# Fitting a nanobody to a DUF427 protein

The target is a bacterial DUF427 domain-containing protein: MAHPEIKEPSAGHPITIEPTKGRVQVRVNGELVADTTAALGLREATLPAVQYIPIADVIQDRLTRTDTSTYCPFKGNASYYSVTTSAGDTVDDVIWTYEQPYPAVEKIAGHVAFYPDKADISVSDQ

The starting nanobody, numbered sequentially along its chain, is: QLQLVESGGGLVQPGGSLRLSCEASGFAVIPNLMGWYRQAPGKQRELVAFIYYDGGTEYADSVKGRFTISRDNAKNTVYLQMNSLRPEDTAIYYCAASVLSRGPSIMYWGKGTPVTVSS

Predicted starting complex, target first:
């Protein structure tokens, strides 16, 4: 029996996940906090790709998991991190992650994404 | 800041009709996924109807042919037309949205509007 809130991707709401070609770097207030060549690009409906970055490629000692939680019927429960820069500035809830993503998007397990209005995300050729 | 406000619930006799409204603020109903859920006492919240960004609709089997979801972009409002109501349709009806953004898509709930169907 399907959970009544869970939605499967479909032609009416497509989701695709493909390896990002190139290098993805993320800066928060000018400080590099993530650098990877193993990002996944998730495209949902009509939105541009969201870069999902392996958490191992994010600077761990600057992350603070917060008590913020949100829900997506296609992906599951999202958890959040704030980033504190080496200068001491904290950017609240700049990172989200699906720790137990629903099966249709299981590839993004172990990955995090950054809000583009709170971080500078660049994608370059490798 | 994002809000969903339901209205139009009430007491109605079996066989009657109600039209629920859900006014959205802080986001546009298009192109977001909008829907109606309901929760009867002692039961889990269940999907009733939803409308995709492209206008496609889905309905729970228990309401097909009796309920119609629609939207009005100018009023930023989603409707649920409920016809041929039965006592088992008694529930609190919740508007819900899965709001697309450059961040995560997030599901939001309204406060609910009660519907009672009784003779």
């Amino acid at each position: 029996m399907a959970h009544p809130e869970i939605k499967e991707p479909s032609a009416g709401h497509p989701i695709t996940i493909e390896p990002t070609k190139g290098r993805v770097q993320v800066r928060v207030n000018g400080e590099l906090v993530a650098d990877t060549t193993a990002a996944l690009g998730l495209r949902e409906a009509t939105l541009p790709a969201v870069q999902y970055i392996p958490i191992a490629d994010v600077i761990q000692d600057r992350l603070t998991r917060t008590d913020t939680s949100t829900y997506c019927p296609f992906k599951g429960n999202a958890s959040y991190y704030s980033v504190t820069t080496s200068a001491g500035d904290t950017v609240d809830d700049v990172i989200w992650t699906y720790e137990q993503p629903y099966p249709a998007v299981e590839k993004i397990a172990g990955h995090v994404a950054f809000y583009p209005d709170k971080a500078d995300i660049s994608v370059s050729d490798q | 800041q994002l809000q969903l406000v339901e209205s139009g619930g009430g007491l109605v006799q079996p066989g009657g009709s109600l039209r629920l409204s859900c006014e959205a603020s802080g986001f546009a109903v298009i192109p977001n996924l909008m829907g109606w859920y309901r929760q009867a006492p002692g039961k889990q919240r269940e999907l009733v109807a939803f409308i995709y960004y492209d206008g496609g609709t889905e309905y729970a089997d228990s309401v097909k042919g009796r309920f119609t979801i629609s939207r009005d972009n100018a009023k930023n409002t989603v409707y649920l037309q409920m016809n041929s109501l039965r006592p088992e349709d008694t529930a609190i009806y919740y508007c819900a949205a899965s709001v697309l953004s450059r961040g995560p898509s997030i599901m939001y709930w309204g406060k609910g509007t009660p519907v009672t169907v009784s003779s």

Every structure and outcome here reflects a computer model's view of the interface, not a laboratory measurement.

## The CDR3 loop

Does p.Gly103Trp/p.Met107Trp strengthen the nanobody's hold on the target? No, predicted binding gets far weaker. In the starting design, which serves as the parent, Gly103 grazes target Trp96 and Tyr115, while Met107 lies against target Tyr71 and Pro73 and forms a backbone-to-backbone hydrogen bond with Tyr71. Two bulky indoles may crowd this loop, but the variant has no reliable pose to inspect.

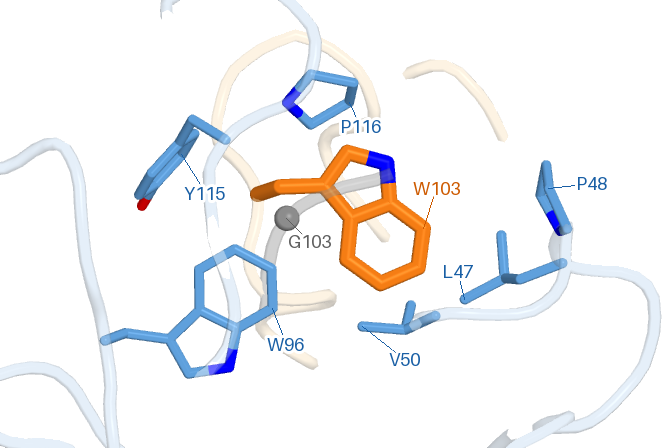
Binder mutation p.Gly103Trp is shown with the old side chain in gray, the new one in orange and target residues, including Trp96 and Tyr115, in blue. Only one of the repeated predictions is pictured each time, with dashes for its possible hydrogen bonds; the discussion ignores those that don't recur across predictions.

Does p.Gly103Leu/p.Ile106Trp confer improved recognition of the target? No, predicted recognition worsens sharply. The parent's Ile106 rests on target Thr70, and Gly103 needs almost no room beside target Trp96. With both enlarged, the model cannot place the nanobody confidently. Crowding is again plausible, at either position.

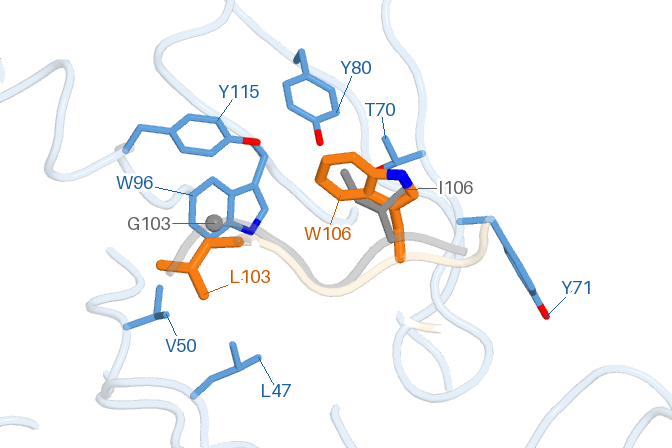
The binder's p.Gly103Leu/p.Ile106Trp appears with target Thr70, Tyr71, Trp96 and Tyr115.

Should we expect p.Ser105Asp/p.Ile106Leu to hurt binding? Yes, modelled binding suffers badly. The parent's Ser105 hydrogen-bonds to target Glu44, so aspartate would replace a hydroxyl donor with a negative charge facing another. Leucine also reshapes the side chain that meets target Thr70. Repulsion is a reasonable guess, though no dependable structure emerges to support it.

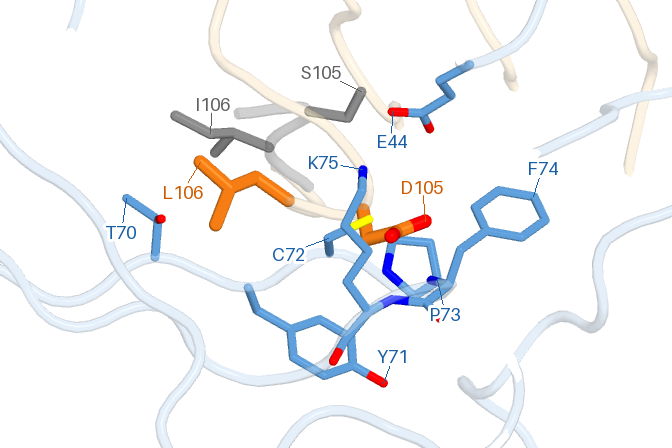
The p.Ser105Asp/p.Ile106Leu variant is laid onto the parent's pose near target Glu44, Thr70 and Lys75.

## Across the binding loops

Is p.Met34Ala/p.Tyr53Gly/p.Pro104His/p.Ile106Pro beneficial, detrimental or neutral? It is predicted to be strongly detrimental. In the parent, Met34 of CDR1 has no lasting target contact, and Tyr53 of CDR2 only skims the surface. The CDR3 mutations disturb more: Pro104 sits against target Trp96 and Tyr115, and Ile106 against target Thr70. Moving a proline could bend the loop differently, but the variant's placement is too uncertain to tell.

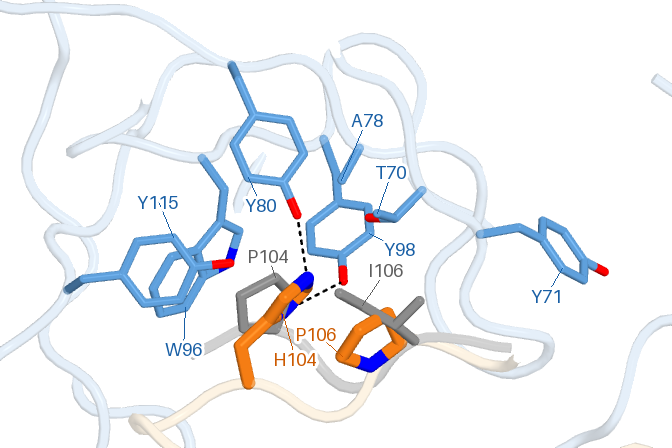
Binder mutations p.Pro104His/p.Ile106Pro are shown with target Thr70, Trp96 and Tyr115.

How does predicted affinity change with p.Tyr53Ile/p.Arg102Asn/p.Pro104Lys/p.Met107Gln? It falls steeply. Besides the lightly engaged Tyr53, three packing residues are replaced: Arg102 on target Pro116, Pro104 on target Trp96 and Tyr115, and Met107 on target Tyr71 and Pro73. Their replacements may fit those rings less well, although without a credible pose none can be singled out.

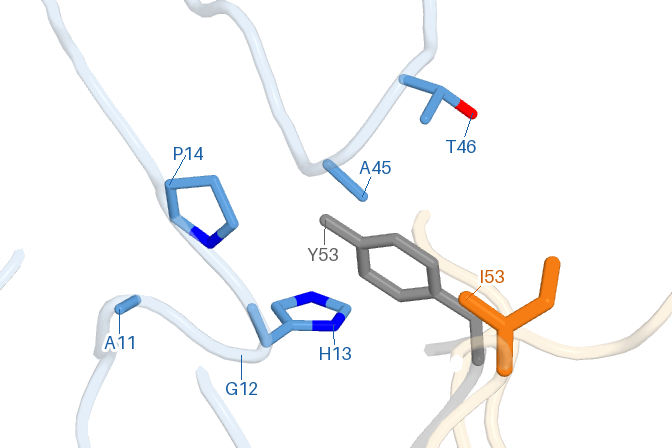
The binder's p.Tyr53Ile is overlaid on the parent's pose beside target Ala11, Gly12 and Thr46.

## CDR1 and CDR2

In the model, does p.Tyr53Trp tighten or loosen the complex? Neither; predicted binding is about the same. Binder Tyr53 brushes target Ala11, Gly12 and Thr46, whereas tryptophan makes a hydrogen bond to the Gly12 backbone. A bond at the rim may do little more than replace one to water. The starting design remains the parent.

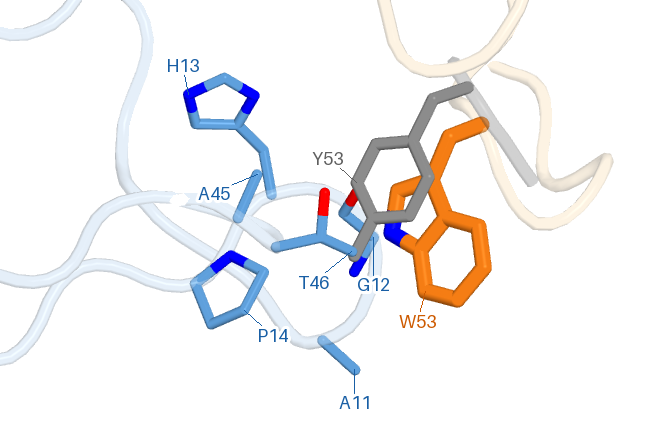
Binder mutation p.Tyr53Trp is drawn with target Ala11, Gly12 and Thr46.

Does p.Leu33Tyr strengthen the nanobody's grip? Yes, predicted binding is far stronger, and this variant becomes the parent. In CDR1, Leu33 touches target Lys7 and Phe74; tyrosine instead spans target His13, Pro73 and Phe74, a cluster of rings that plausibly suits its broad face. Elsewhere, framework Gln44 gains a hydrogen bond to the backbone of target His3 and contact with target Pro4 and Glu5, while binder Ser98 leaves Pro73. The benefit may therefore be more than local.

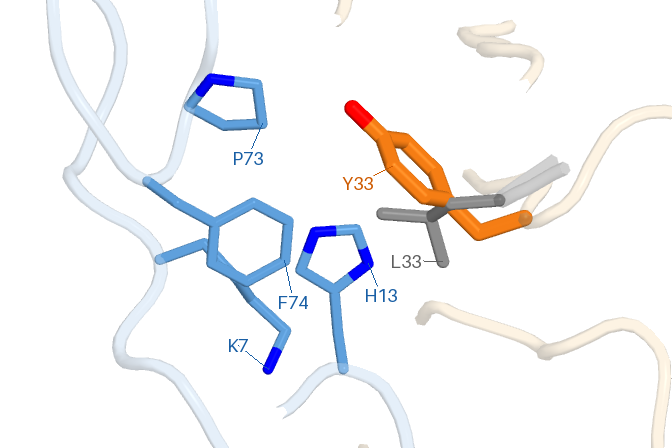
The binder's p.Leu33Tyr appears among target Lys7, His13, Pro73 and Phe74.

Does p.Tyr33Asp/p.Gly56Ser improve recognition? No, computed recognition worsens. Binder Asp33 touches and hydrogen-bonds to target His13 but gives up target Pro73 and Phe74, and the framework Gln44 contacts disappear. Binder Leu100 gains contact with target Glu44, and Ser56 in CDR2 just reaches target Gly12, where glycine had no steady partner. These additions probably fail to repay the lost nonpolar packing.

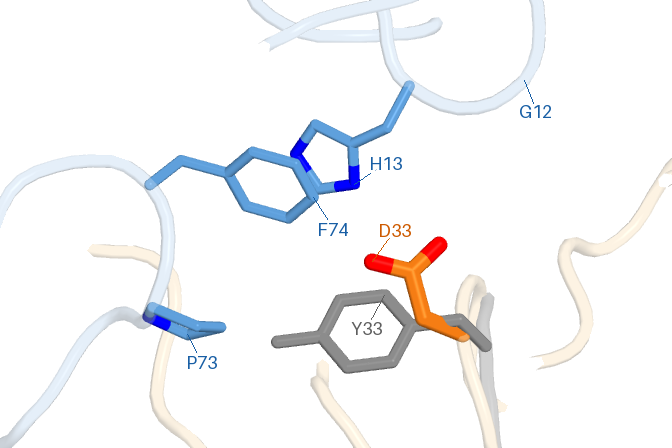
Binder mutation p.Tyr33Asp is shown beside target His13, Pro73 and Phe74.

## The aromatic patch around target Trp96

Is p.Pro104Val likely to hurt binding? Yes, predicted binding suffers greatly. The parent's proline lies against target Trp96 and Tyr115, and with valine the model finds no convincing arrangement. Since this mutation stands alone, a hydrophobic side chain of similar size is evidently not enough. Valine branches close to the backbone, which may suit neither the loop's shape nor the space available.

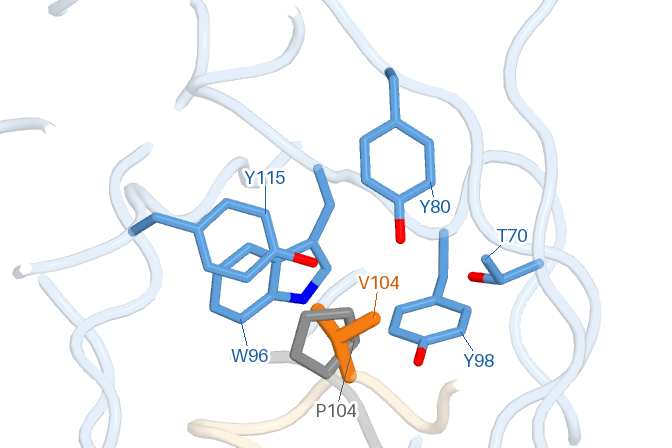
The binder's p.Pro104Val is drawn with target Tyr80, Trp96, Tyr98 and Tyr115.

Which word fits p.Gly56Ser/p.Pro104Gln: beneficial, detrimental or neutral? Beneficial, the model predicts, and both mutations pass into the parent. Gln104 keeps proline's contacts with target Trp96 and Tyr115, and adds hydrogen bonds to target Tyr80 and Tyr98. Binder Arg102 shifts from target Pro116 to Tyr115 and a salt bridge with Asp117, while binder Tyr33 loses target His13. Ser56 merely brushes target Gly12, so glutamine's reach and polar tip seem the likelier cause, though it is not tested alone.

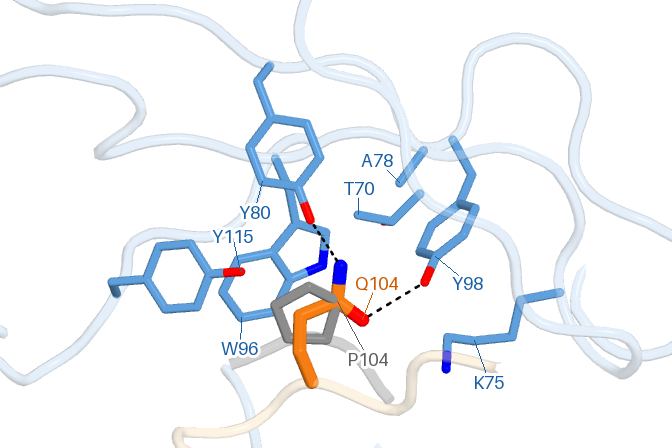
Binder mutation p.Pro104Gln appears with target Tyr80, Trp96, Tyr98 and Tyr115.

## The loops around target His13 and Leu47

What happens to predicted affinity with p.Ile30Arg/p.Tyr33Leu? It falls. Neither residue at binder position 30 holds a target contact, and Leu33 touches target Lys7 and Phe74 just as Tyr33 does in this parent. Binder Asn32 loses a hydrogen bond to target His13, and framework Gln44 releases target His3 and Pro4, while binder Ser98 and Leu100 gain packing on target Pro73 and Ala45, respectively. Contacts at the mutated positions do not explain the drop.

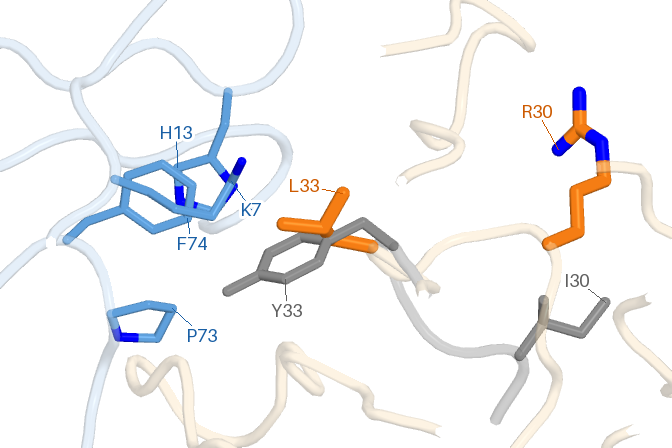
Binder mutations p.Ile30Arg/p.Tyr33Leu are shown with target Lys7, His13, Pro73 and Phe74.

Does p.Asn32Val/p.Ser56Gly/p.Ser101Arg/p.Ser105Ala tighten or loosen the modelled complex? It loosens it drastically. The new side chains cannot make the hydrogen bonds from binder Asn32 to target His13 and from Ser105 to target Glu44. The parent's Ser56 and Ser101 only graze target Gly12 and Leu47, respectively. Losing two polar links may matter, as may arginine's bulk, but no trustworthy pose distinguishes these possibilities.

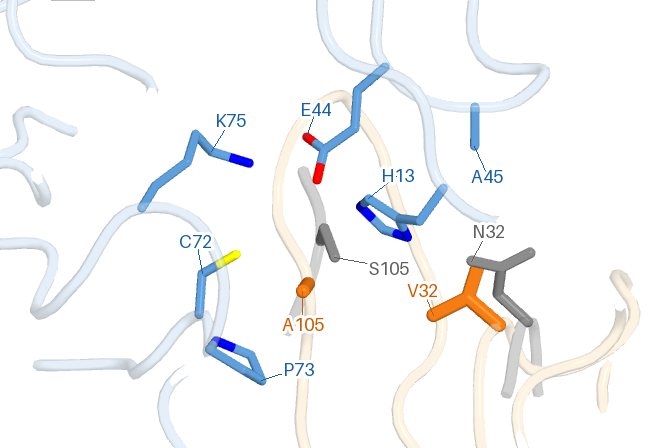
The binder's p.Asn32Val/p.Ser105Ala appears with target His13, Glu44 and Lys75.

Does p.Tyr53Ile by itself strengthen the hold on the target? No, predicted binding stays roughly where it was, and the parent keeps tyrosine. Neither side chain makes a persistent target contact here, which fits a tolerant position at the edge of the interface.

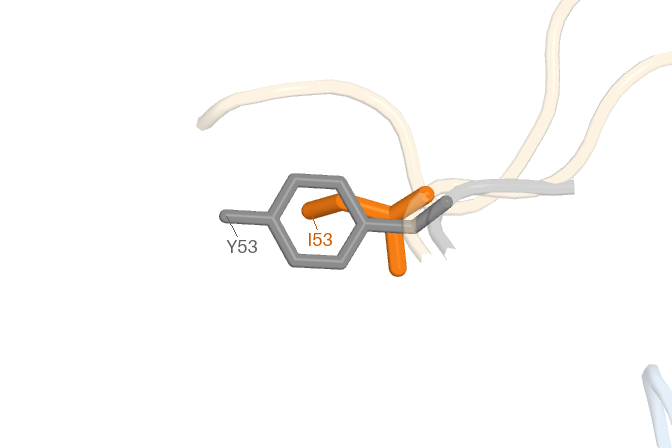
Binder mutation p.Tyr53Ile is shown with no target residue near enough to draw.

Does p.Ser101Arg/p.Arg102Gly/p.Ile106Thr/p.Met107Gln give better recognition? No, predicted recognition is far worse. Removing binder Arg102 ends an unfavorable approach to target Lys118, but sacrifices its packing and its salt bridge to target Asp117. An arginine at 101, beside target Leu47, need not restore them. Positions 106 and 107 also turn polar where they meet target Thr70, Tyr71 and Pro73. Any of these could contribute, and the binding geometry is left unresolved.

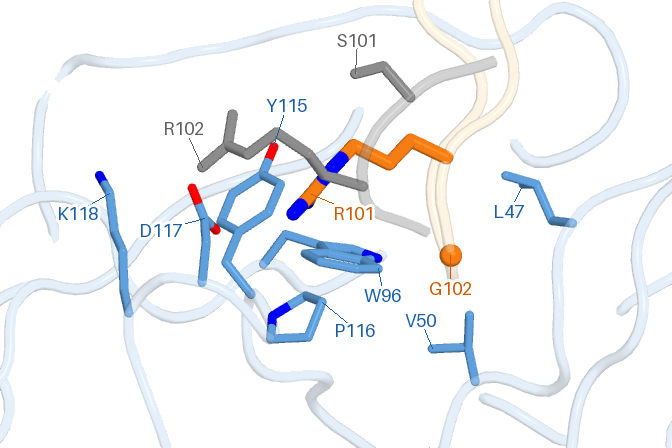
Binder mutations p.Ser101Arg/p.Arg102Gly are laid onto the parent's pose near target Leu47, Tyr115, Asp117 and Lys118.

Would p.Tyr52Phe/p.Leu100Ile/p.Arg102Lys/p.Gly103Pro hurt binding? Yes, computed binding suffers severely. Three substitutions look conservative, yet each alters a contact: binder Tyr52 hydrogen-bonds to target Lys7, Leu100 leans on target Leu47, and Arg102 pairs with target Asp117. Proline also restricts the backbone where Gly103 passes target Leu47, Val50 and Trp96. The model settles on no clear complex, so the cause stays open.

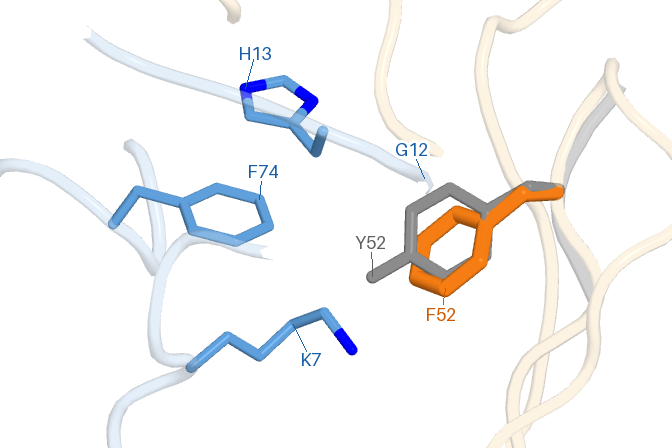
The binder's p.Tyr52Phe is overlaid on the parent's pose with target Lys7, Gly12, His13 and Phe74.

Would you call p.Pro31Asp/p.Tyr33Leu/p.Tyr53Ile/p.Ser98Val beneficial, detrimental or neutral? It is predicted to be beneficial, and all four mutations carry forward. Binder Val98 rests on target Pro73, where serine had no stable contact, and Leu33 meets target His13 and Phe74 in place of tyrosine's Lys7 and Phe74. Position 31 stays unengaged, and Ile53 now skims target Thr46. Binder Ser105 gains a hydrogen bond to target Lys75, although binder Asn32 and Gln44 lose theirs. Valine and leucine may together cover the patch that tyrosine once spanned, but no variant isolates that effect.

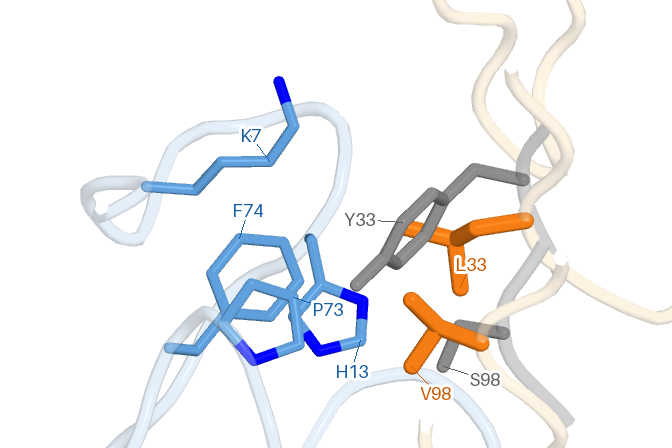
Binder mutations p.Tyr33Leu/p.Ser98Val are drawn with target Lys7, His13, Pro73 and Phe74.

Where does predicted affinity go with p.Tyr52Lys/p.Gly103Met? It falls a long way. Binder Tyr52 lies against target Gly12 and His13, whereas lysine scarcely reaches target Ser10. Met103 turns glycine's light touches into packing on target Pro48, Val50, Trp96 and Pro116, and Gln104 gains hydrogen bonds to target Trp96 and Tyr115. However, binder Phe50 and Glu58 both lose target Lys7, and Arg102 loses packing on target Asp117. The CDR3 gains apparently cannot offset the CDR2 losses, which either mutation might cause.

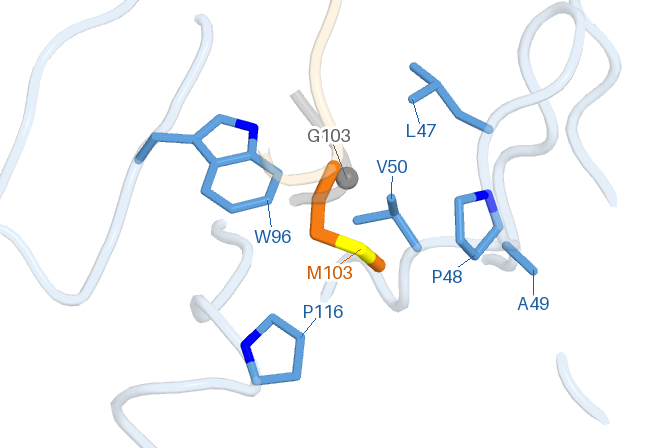
The binder's p.Gly103Met appears with target Pro48, Val50, Trp96 and Pro116.

## The whole interface

The best design carries p.Pro31Asp/p.Tyr53Ile/p.Gly56Ser/p.Ser98Val/p.Pro104Gln, with position 33 back at leucine. Its interface is confidently modelled, and its predicted binding is far better than the starting design's.

Its sequence is: QLQLVESGGGLVQPGGSLRLSCEASGFAVIDNLMGWYRQAPGKQRELVAFIYIDGSTEYADSVKGRFTISRDNAKNTVYLQMNSLRPEDTAIYYCAAVVLSRGQSIMYWGKGTPVTVSS

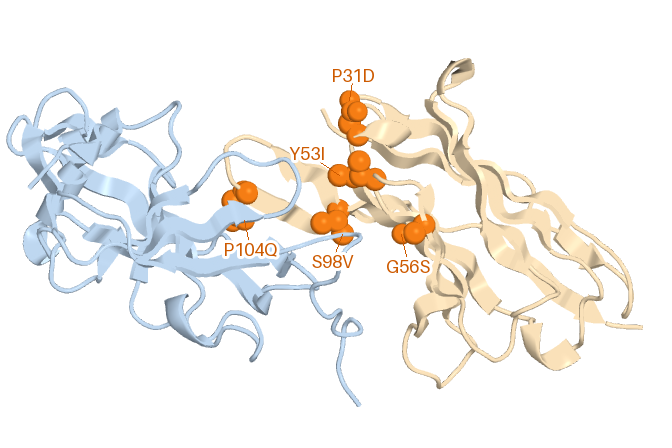
The whole complex shows the target in pale blue and the binder in pale orange, with side chains that differ from the start as orange spheres.

What does this target want from a binder? The predictions favor nonpolar or aromatic cover over target His13, Pro73 and Phe74, from Tyr33 or from Leu33 accompanied by Val98. In CDR2, they favor keeping aromatic Tyr52 against target Gly12 and His13, with Phe50 and acidic Glu58 holding target Lys7. Binder position 53 is tolerant.

CDR3 carries much of the modelled interface. Its favored form places hydrophobic Leu100 on target His13 and Leu47, and Ile106 and Met107 along target Thr70 and Tyr71. Between them, Arg102 offers a positive charge to target Asp117, Gln104 an amide to target Tyr80 and Tyr98, and Ser105 a small hydroxyl to target Glu44 and Lys75.

The predictions disfavor valine at binder position 104. With less certainty, because these mutations come only in combinations, they also argue against replacing Gly103, putting aspartate at 33 or 105, putting lysine at 52, or disturbing the hydrophobic pair at 106 and 107.